# Notebook: a two-helix minibinder against VapC

The target is the ribonuclease VapC from an Actinomycetes bacterium; VapC proteins are best known as the toxin halves of bacterial toxin–antitoxin pairs. The binder is a 66-residue minibinder. Structures and binding effects alike are computed here, and however plausible they look, none has been measured.

Target sequence: MADGSLYCDASALVKLVREERETAALLVELERWPTQVTSVVGEVEVRRVAERAGVAERAGMVLAELSLIELDDAIRRLAGRVGSRVLRSLDAIHLASAVSLRDDLGAFCCYDRRLIADAEAAGLTVLSPGLH

Starting binder: MTAAELLEEYEVAAEKYEKLRRRYENFLARGGDPDSSVGRFFQEMLAALEDYLDELARLYRRAVRQ

Predicted structure:
């Protein structure tokens, strides 16, 4: 059992509502962590993806297993300045939310190559189970 | 991956498979429809984990024969 929380961004969450090549490895990785977390914006993203795919009920199933980080003042301010200048706003919120966990953060789970690069530059341990 | 890493990954994967199988059985026992979106997703995830376990077992056997 790993220590701390596994932060999952939208690119990871969508693999838990829609079976993809990496889904099995991701499911197994989730067992290694006592806590899985995402941002409240991650909830919105996964619900919208599931709605478009006609599988809205799956989003509720996934979200029931996660703790959600609120978008408080400190996170909003940090999100405005983290990462590269081209980092998209939602990705900046994910990165800031993960950084806000400090010592409680175990790893940042993400499959978006640009966000992976920004997370590594911020000093986070990044996992992409099943990614080649 | 080393033989030891493959064995450990297999053990975690098997634990996840059993947990997910129990959740699916509970879903059905509570009147869940196996043809619903959620029912189909349970089946998809279980099938993906079965394939993953099979692949890990094959890789492990190959790794220990060296």
């Amino acid at each position: 059992m790993a220590d701390g929380s596994l932060y999952c961004d939208a690119s990871a969450l969508v693999k838990l509502v829609r079976e993809e090549r990496e889904t099995a490895a991701l499911l197994v990785e989730l067992e290694r962590w006592p806590t899985q977390v995402t941002s409240v914006v991650g909830e919105v993203e996964v619900r919208r993806v599931a709605e478009r795919a006609g599988v809205a009920e799956r989003a509720g199933m996934v979200l029931a297993e996660l703790s959600l980080i609120e978008l408080d003042d400190a996170i909003r301010r940090l999100a405005g300045r983290v990462g590269s200048r081209v980092l998209r706003s939602l990705d900046a919120i994910h990165l800031a939310s993960a950084v806000s966990l400090r010592d409680d953060l175990g790893a940042f789970c993400c499959y978006d190559r640009r966000l992976i690069a920004d997370a590594e530059a911020a000093g986070l341990t990044v996992l992409s189970p099943g990614l080649h | 991956m080393t033989a030891a890493e493959l064995l450990e990954e297999y053990e975690v994967a098997a634990e996840k498979y059993e947990k997910l199988r129990r959740r699916y059985e509970n879903f059905l026992a509570r009147g869940g429809d196996p043809d619903s979106s959620v029912g189909r997703f349970f089946q998809e995830m279980l099938a993906a984990l079965e394939d993953y376990l099979d692949e890990l077992a094959r890789l492990y056997r190959r790794a220990v024969r060296q």

The starting design lays two helices against the target. On helix 1, the binder's Glu8 and Glu9 form salt bridges with the target's Arg32, Lys16 and Lys19 do the same with Glu31, and Val12 and Ala13 rest on Val28. On helix 2, the binder's Phe41 covers a patch from Leu16 to Glu19 plus Arg58, Phe42 meets Met61, and Glu44 pairs with Arg58. Further along, Met45, Leu49 and Tyr52 cover the target's Ala24, Ala25, Leu27 and Val28. Each trial below changes the parent sequence, meaning the best design so far.

## Trial 1: A13V

The mutation is on helix 1, where the binder's small Ala13 sits against the target's Val28. Valine is also nonpolar, but bulkier.

From what the model says, A13V likely diminishes binding, and by a large margin. The parent sequence stays as it was. The model finds no placement it trusts for the variant, so there are no new contacts to read. Perhaps the extra bulk is unwelcome this close to Val28, but that is only an inference.

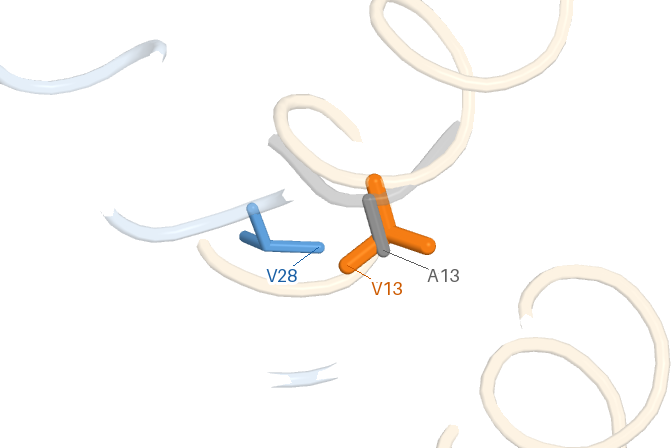
Close-up of A13V beside the target's Val28, with the old side chain in gray, the new one in orange and the target's residues in blue. These views use one predicted model apiece and draw its polar contacts as dashes; the text goes by what most predictions agree on, which may be fewer bonds.

## Trial 2: E9Y + L49Y

Two mutations arrive together, one per helix. The binder's Glu9 holds the target's Arg32 in a salt bridge, while Leu49 lies on the target's Ala24 and Leu27. Both become tyrosine, which is large, aromatic and partly polar.

The likely effect of E9Y + L49Y is that binding gets much weaker, so the parent sequence is kept. Again the model offers no reliable pose. The pair gives up a charge partner for Arg32 and a purely nonpolar contact, and either loss could matter; this trial cannot separate them.

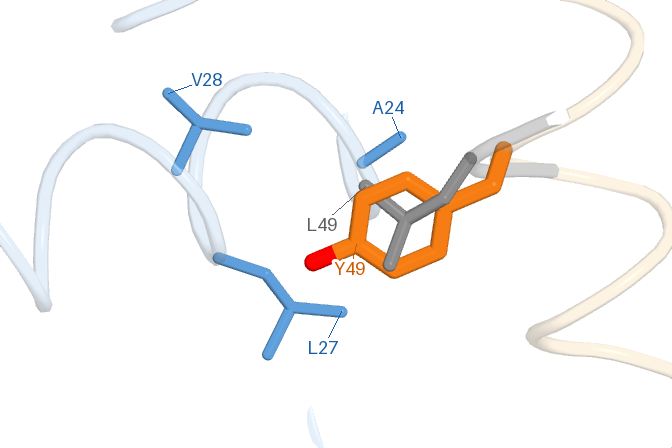
Close-up of L49Y with the target's Ala24, Leu27 and Val28.

## Trial 3: R40Y + F41I

These neighbors sit early on helix 2. The binder's Arg40 lies close to the target's Arg58, an unfavorable pairing of like charges. Phe41 covers the target's Leu16, Val17, Arg18, Glu19 and Arg58. The mutations remove the positive charge at 40 and the aromatic ring at 41.

What is modeled in this case is R40Y + F41I, and it appears to impair binding to the target severely. The parent sequence is unchanged. No dependable pose emerges, so the contacts explain nothing directly. A reasonable guess is that isoleucine, lacking a flat ring, covers the patch less well, though R40Y may share the blame.

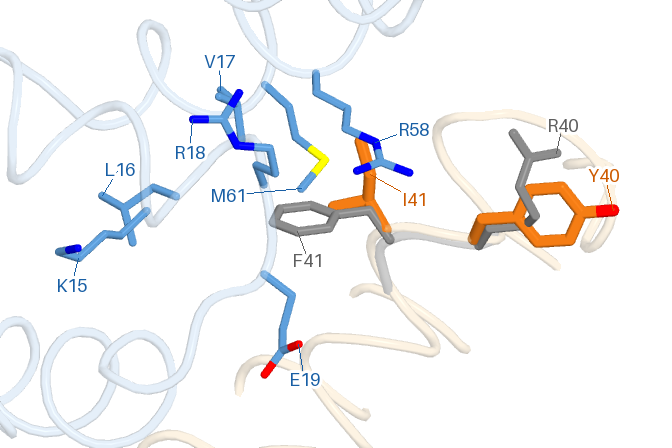
Close-up of F41I and R40Y, laid onto the earlier design's pose, with the target's Lys15, Leu16, Val17, Arg18, Glu19, Arg58 and Met61.

## Trial 4: K16V + S37D

On helix 1, the binder's Lys16 rests on the target's Leu27 and Glu31 and forms a salt bridge with Glu31. At the start of helix 2, Ser37 touches the target's Val55, and its backbone hydrogen-bonds to Arg58. The mutations remove a charge at 16 and add a negative one at 37.

Engineered into the running best, the K16V + S37D pair tightens predicted binding to the target, and it becomes the new parent sequence. Val16 keeps its contact with Leu27 and Glu31 without the salt bridge. Asp37 stays on Val55 and gains a salt bridge with Arg58, despite lying near the like-charged Glu57. The new charge pairing may help, but the two mutations are not tested apart.

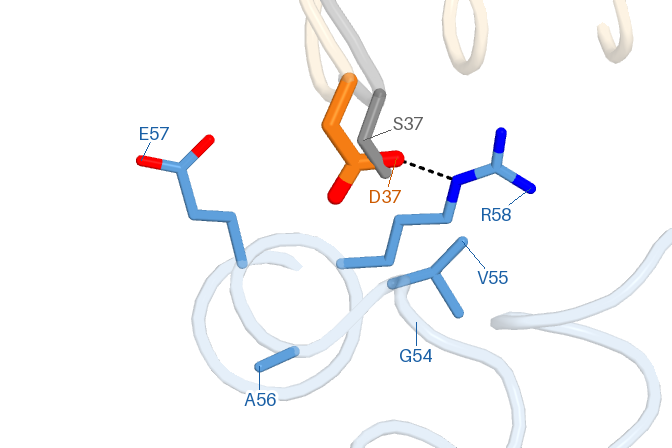
Close-up of S37D with the target's Gly54, Val55, Ala56, Glu57 and Arg58.

## Trial 5: E15K + A48E

The binder's Glu15, on helix 1, sits near the target's Glu31, like charge facing like. Ala48, on helix 2, makes a small contact with the target's Glu19. The first mutation reverses a charge; the second adds one.

Adding E15K + A48E to the binder should make binding weaker, by the model's prediction, and the parent sequence stands. Lys15 does gain a salt bridge with Glu31. Glu48, however, brings a longer, negative side chain up against Glu19. That second change may outweigh the first, although the trial does not isolate it.

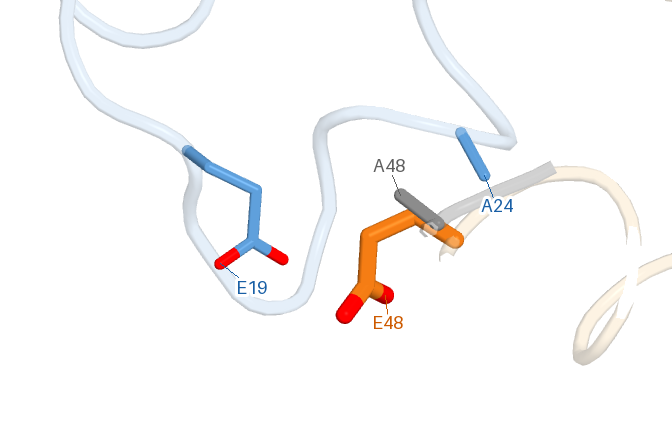
Close-up of A48E with the target's Glu19 and Ala24.

## Trial 6: F41W

Position 41 is changed alone this time. In the current parent sequence, the binder's Phe41 rests on the target's Leu16, Arg58 and Met61. Tryptophan is also aromatic, but larger, and it carries a polar group.

From what the model says, F41W likely enhances binding, and it joins K16V and S37D in the parent sequence. Trp41 still covers Arg58 and Met61, and its side chain now hydrogen-bonds to the backbone of Leu16. Phenylalanine cannot make such a bond, which probably accounts for part of the gain.

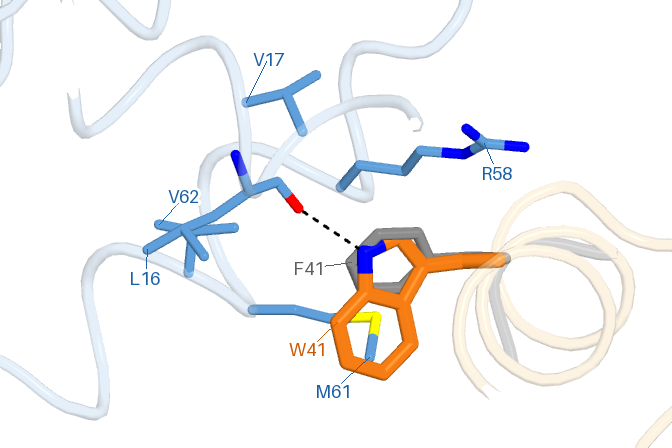
Close-up of F41W with the target's Leu16, Val17, Arg58, Met61 and Val62.

## Trial 7: E9W + A48G

The binder's Glu9 again gives up its salt bridge with the target's Arg32, this time for a large aromatic. On helix 2, Ala48 loses the one methyl group that touches the target's Glu19.

The likely effect of E9W + A48G is that binding gets weaker, and neither mutation is carried forward. Trp9 lies on Val28 and Arg32, but the nearby Glu8 also loses its salt bridge with Arg32. Gly48 keeps only a faint contact with Glu19 and Ala24. Losing two charge pairings at Arg32 is a likely cause, though A48G could contribute.

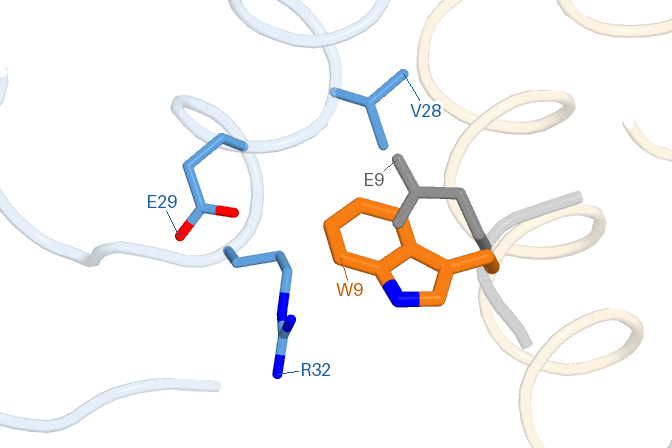
Close-up of E9W with the target's Val28, Glu29 and Arg32.

## Trial 8: F42D

On helix 2, the binder's Phe42 rests against the target's Met61, a nonpolar pairing. Aspartate is short and negatively charged.

What is modeled in this case is F42D, and it appears to impair binding to the target; the parent sequence remains. Asp42 makes no lasting contact. The neighboring Trp41 is disturbed too, losing its hydrogen bond to the Leu16 backbone and its contact with Met61. A short, charged side chain probably offers the nonpolar Met61 very little.

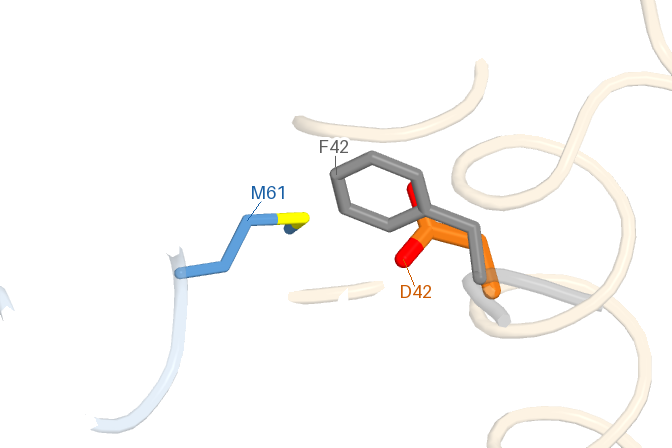
Close-up of F42D with the target's Met61.

## Trial 9: V12E + D37Y

The binder's Val12, on helix 1, covers the target's Val28 and Glu31. Asp37, on helix 2, touches Val55, lies near Glu57, and hydrogen-bonds to Arg58 through its backbone. One mutation introduces a negative charge, while the other trades one for an aromatic ring.

Engineered into the running best, the V12E + D37Y pair greatly loosens predicted binding to the target, so it is set aside. Tyr37 looks well occupied: it touches Gly54, Val55 and Glu57, hydrogen-bonds to the Gly54 backbone, and keeps its own backbone bond to Arg58. Glu12 gains a salt bridge with Arg32, but Glu8 loses its own, and contacts with Val28 disappear. The lost nonpolar contact on helix 1 may matter most, though the pair leaves this open.

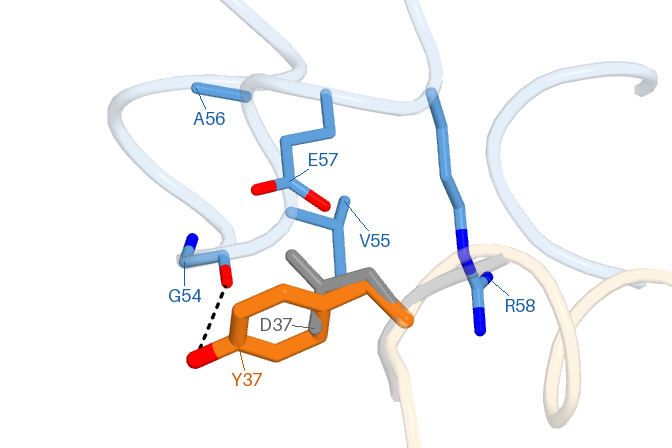
Close-up of D37Y with the target's Gly54, Val55, Ala56, Glu57 and Arg58.

## Trial 10: M45E + Y52V

Both positions face the target from helix 2. The binder's Met45 reaches the target's Arg18, Glu19, Thr23 and Leu27, and Tyr52 covers Ala24, Ala25 and Val28. The mutations put a charge at 45 and a smaller, non-aromatic side chain at 52.

Adding M45E + Y52V to the binder should make binding much weaker, the model predicts, and the parent sequence is retained. With no credible pose, the new contacts stay unknown. A charged side chain is probably a poor stand-in for methionine here, but the loss of Tyr52 may be just as important.

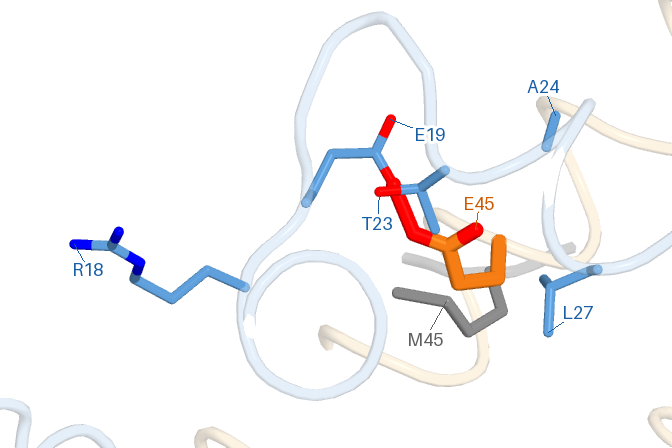
Close-up of M45E with the target's Arg18, Glu19, Thr23, Ala24 and Leu27.

## Trial 11: E9Q

The binder's Glu9 forms a salt bridge with the target's Arg32. Glutamine is close in size and still polar, but has no charge.

From what the model says, E9Q likely has no effect on binding, and the parent sequence keeps Glu9. Gln9 replaces the salt bridge with a hydrogen bond to the same arginine. Holding on to Arg32 through a polar side chain appears to be enough.

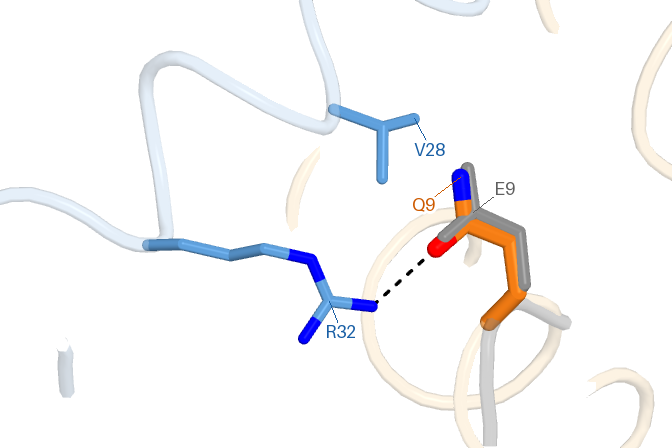
Close-up of E9Q with the target's Val28 and Arg32.

## Trial 12: A13E + D37G

The binder's Ala13 sits on the target's Val28. Asp37 touches Val55, lies close to Glu57, and hydrogen-bonds to Arg58 through its backbone. Position 13 receives a longer, charged side chain, and position 37 loses its side chain altogether.

The likely effect of A13E + D37G is that binding gets much weaker, and the parent sequence does not change. Glu13 still lies on Val28, and the backbone of Gly37 hydrogen-bonds to both Glu57 and Arg58, but the contact with Val55 is gone. As with A13V, a bulkier side chain at 13 may be the trouble, with D37G a possible contributor.

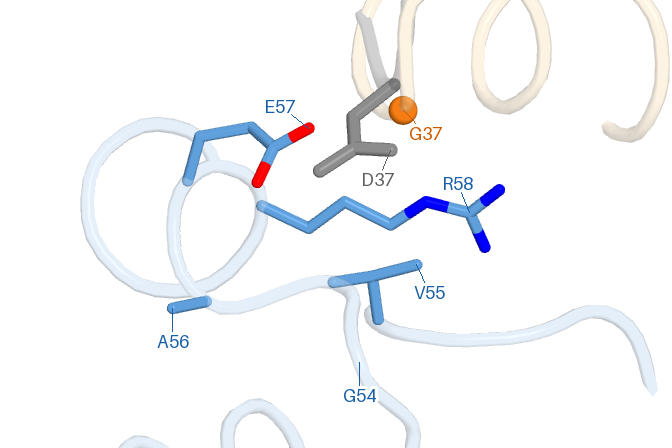
Close-up of D37G with the target's Gly54, Val55, Ala56, Glu57 and Arg58.

## Trial 13: E9Y

Tyrosine returns to position 9, now on its own. The binder's Glu9 holds the target's Arg32 by a salt bridge.

What is modeled in this case is E9Y, and it appears to impair binding to the target severely, so Glu9 stays. Tyr9 hydrogen-bonds to Glu29 and lies on Arg32, but the salt bridge is gone. A bulky aromatic seems to suit this polar spot badly. The result also shows that E9Y by itself is enough for a large predicted loss, which leaves the role of L49Y in trial 2 unresolved.

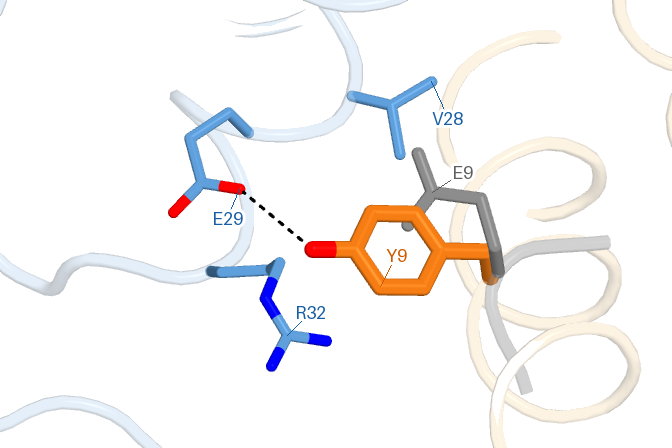
Close-up of E9Y with the target's Val28, Glu29 and Arg32.

## Trial 14: V16R + E44R

The binder's Val16 covers the target's Leu27 and Glu31, and Glu44 forms a salt bridge with Arg58. Both become arginine, long and positively charged.

Engineered into the running best, the V16R + E44R pair loosens predicted binding to the target, and the parent sequence holds. The new side chains are far from idle. Arg16 forms a salt bridge with Glu65 and hydrogen-bonds to the Leu27 backbone, while Arg44 pairs with Glu19. Yet Arg58 loses both its salt bridge with position 44 and its hydrogen bond from the backbone of Asp37. That may explain the result, although the mutations are not separated.

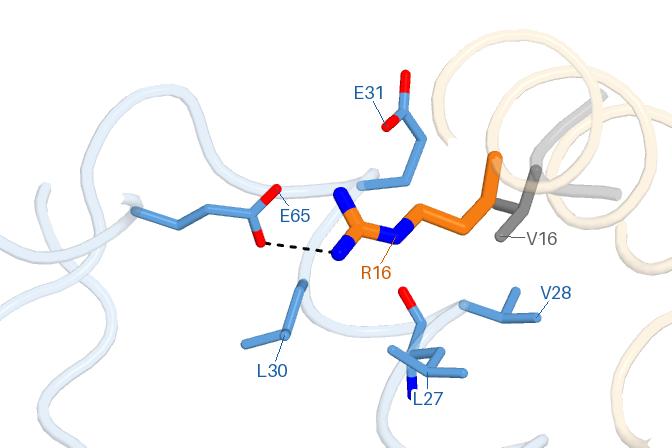
Close-up of V16R with the target's Leu27, Val28, Leu30, Glu31 and Glu65.

## Trial 15: R23Q

Toward the end of helix 1, the binder's Arg23 only grazes the target's Met61. Glutamine is shorter and uncharged.

Adding R23Q to the binder should make binding no different, according to the prediction, and the parent sequence is left alone. Gln23 finds no stable partner, and Phe42 loses its contact with Met61. Arg23 had little contact to give up, which probably explains the small effect.

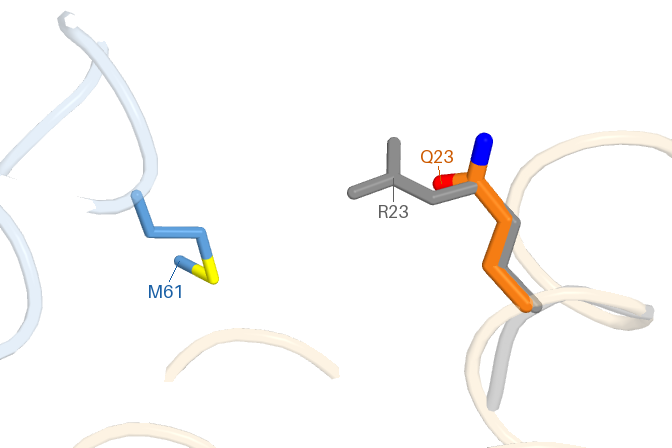
Close-up of R23Q with the target's Met61.

## Trial 16: F42K

The binder's Phe42 rests on the target's Met61. Lysine is charged, but has a long, flexible, largely nonpolar chain.

From what the model says, F42K likely has no effect on binding, and Phe42 remains in the parent sequence. Lys42 makes only slight contact with Met61. Nearby, Glu44 loses its salt bridge with Arg58 while Asp37 gains one, so that arginine still has a charge partner. This exchange may be why little changes overall.

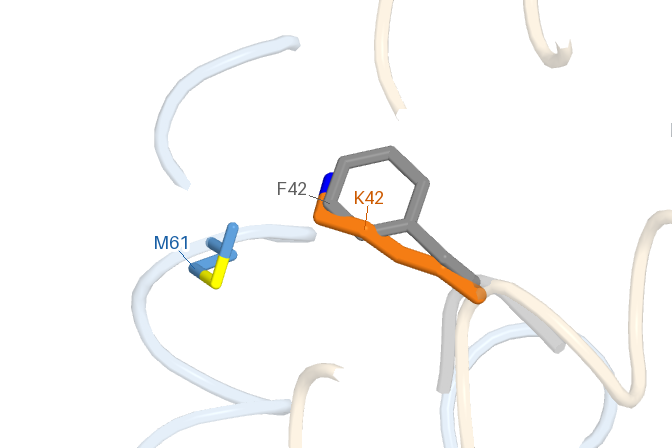
Close-up of F42K with the target's Met61.

## Trial 17: M45K

The binder's Met45 reaches the target's Arg18, Glu19, Thr23 and Leu27. Lysine is similar in length but positively charged.

The likely effect of M45K is that binding gets much weaker, so Met45 is kept. Lys45 hydrogen-bonds to the Leu16 backbone and touches Leu16 and Leu27, but its contacts with Arg18, Glu19 and Thr23 disappear. A charged side chain probably replaces a nonpolar one poorly here, even when it finds a polar partner.

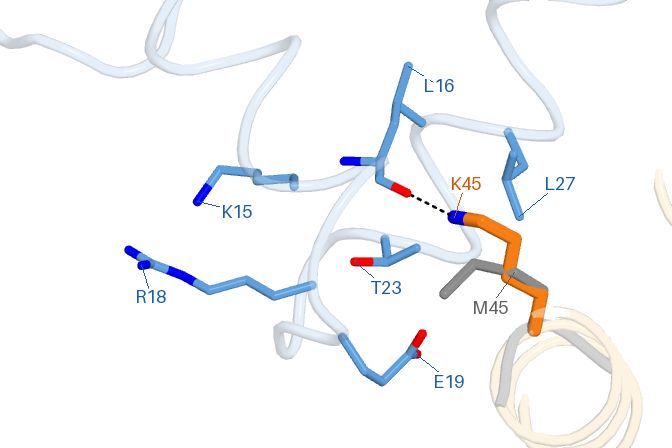
Close-up of M45K with the target's Lys15, Leu16, Arg18, Glu19, Thr23 and Leu27.

## Trial 18: A48K

The binder's Ala48 touches the target's Glu19. Lysine brings a positive charge toward that negative residue, along with a much longer side chain.

What is modeled in this case is A48K, and it appears to impair binding to the target; alanine stays. Lys48 lies on Glu19 but forms no salt bridge with it, and Ala13 loses its contact with Val28. Added length may be a poor fit at this position, though the contacts do not settle the matter.

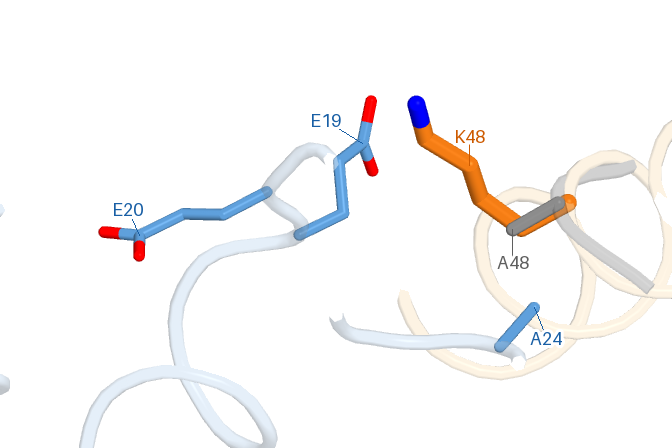
Close-up of A48K with the target's Glu19, Glu20 and Ala24.

## Where the design ends

The overall best is the design from trial 6, which carries K16V + S37D + F41W and is predicted to bind better than the starting design.

Final binder: MTAAELLEEYEVAAEVYEKLRRRYENFLARGGDPDSDVGRWFQEMLAALEDYLDELARLYRRAVRQ

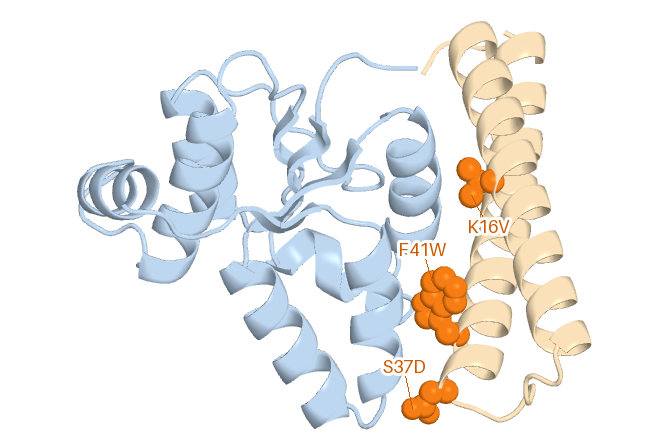
The whole final complex, with the target in pale blue, the binder in pale orange, and the side chains that differ from the start as orange spheres.

## What this target wants from a binder

The predictions favor a nonpolar center with charged partners around it. On helix 2, position 41 wants a large aromatic, and tryptophan, tested alone, improves on phenylalanine. Position 45 wants an uncharged, nonpolar side chain such as methionine: lysine alone costs a great deal, and glutamate fails in a pair. Leu49 and Tyr52 cover neighboring nonpolar ground, but were changed only alongside other residues, so their individual weight is uncertain.

The target's Arg32 and Arg58 call for polar or acidic partners. At position 9, glutamate and glutamine serve about equally well, while tyrosine alone is strongly disfavored and tryptophan does poorly in a pair. Glu44 and Asp37 both sit well near Arg58, though neither has been tested alone.

Small side chains matter too. Ala13 is best left as it is, since valine alone brings a large predicted loss. Ala48 also looks best unchanged: lysine alone is worse, and glutamate and glycine fare no better in their pairs. Position 42 is more forgiving, accepting phenylalanine or lysine but not aspartate, and position 23 tolerates glutamine.

The broader lesson is that a new hydrogen bond or salt bridge does not guarantee a better prediction. What it displaces counts as well.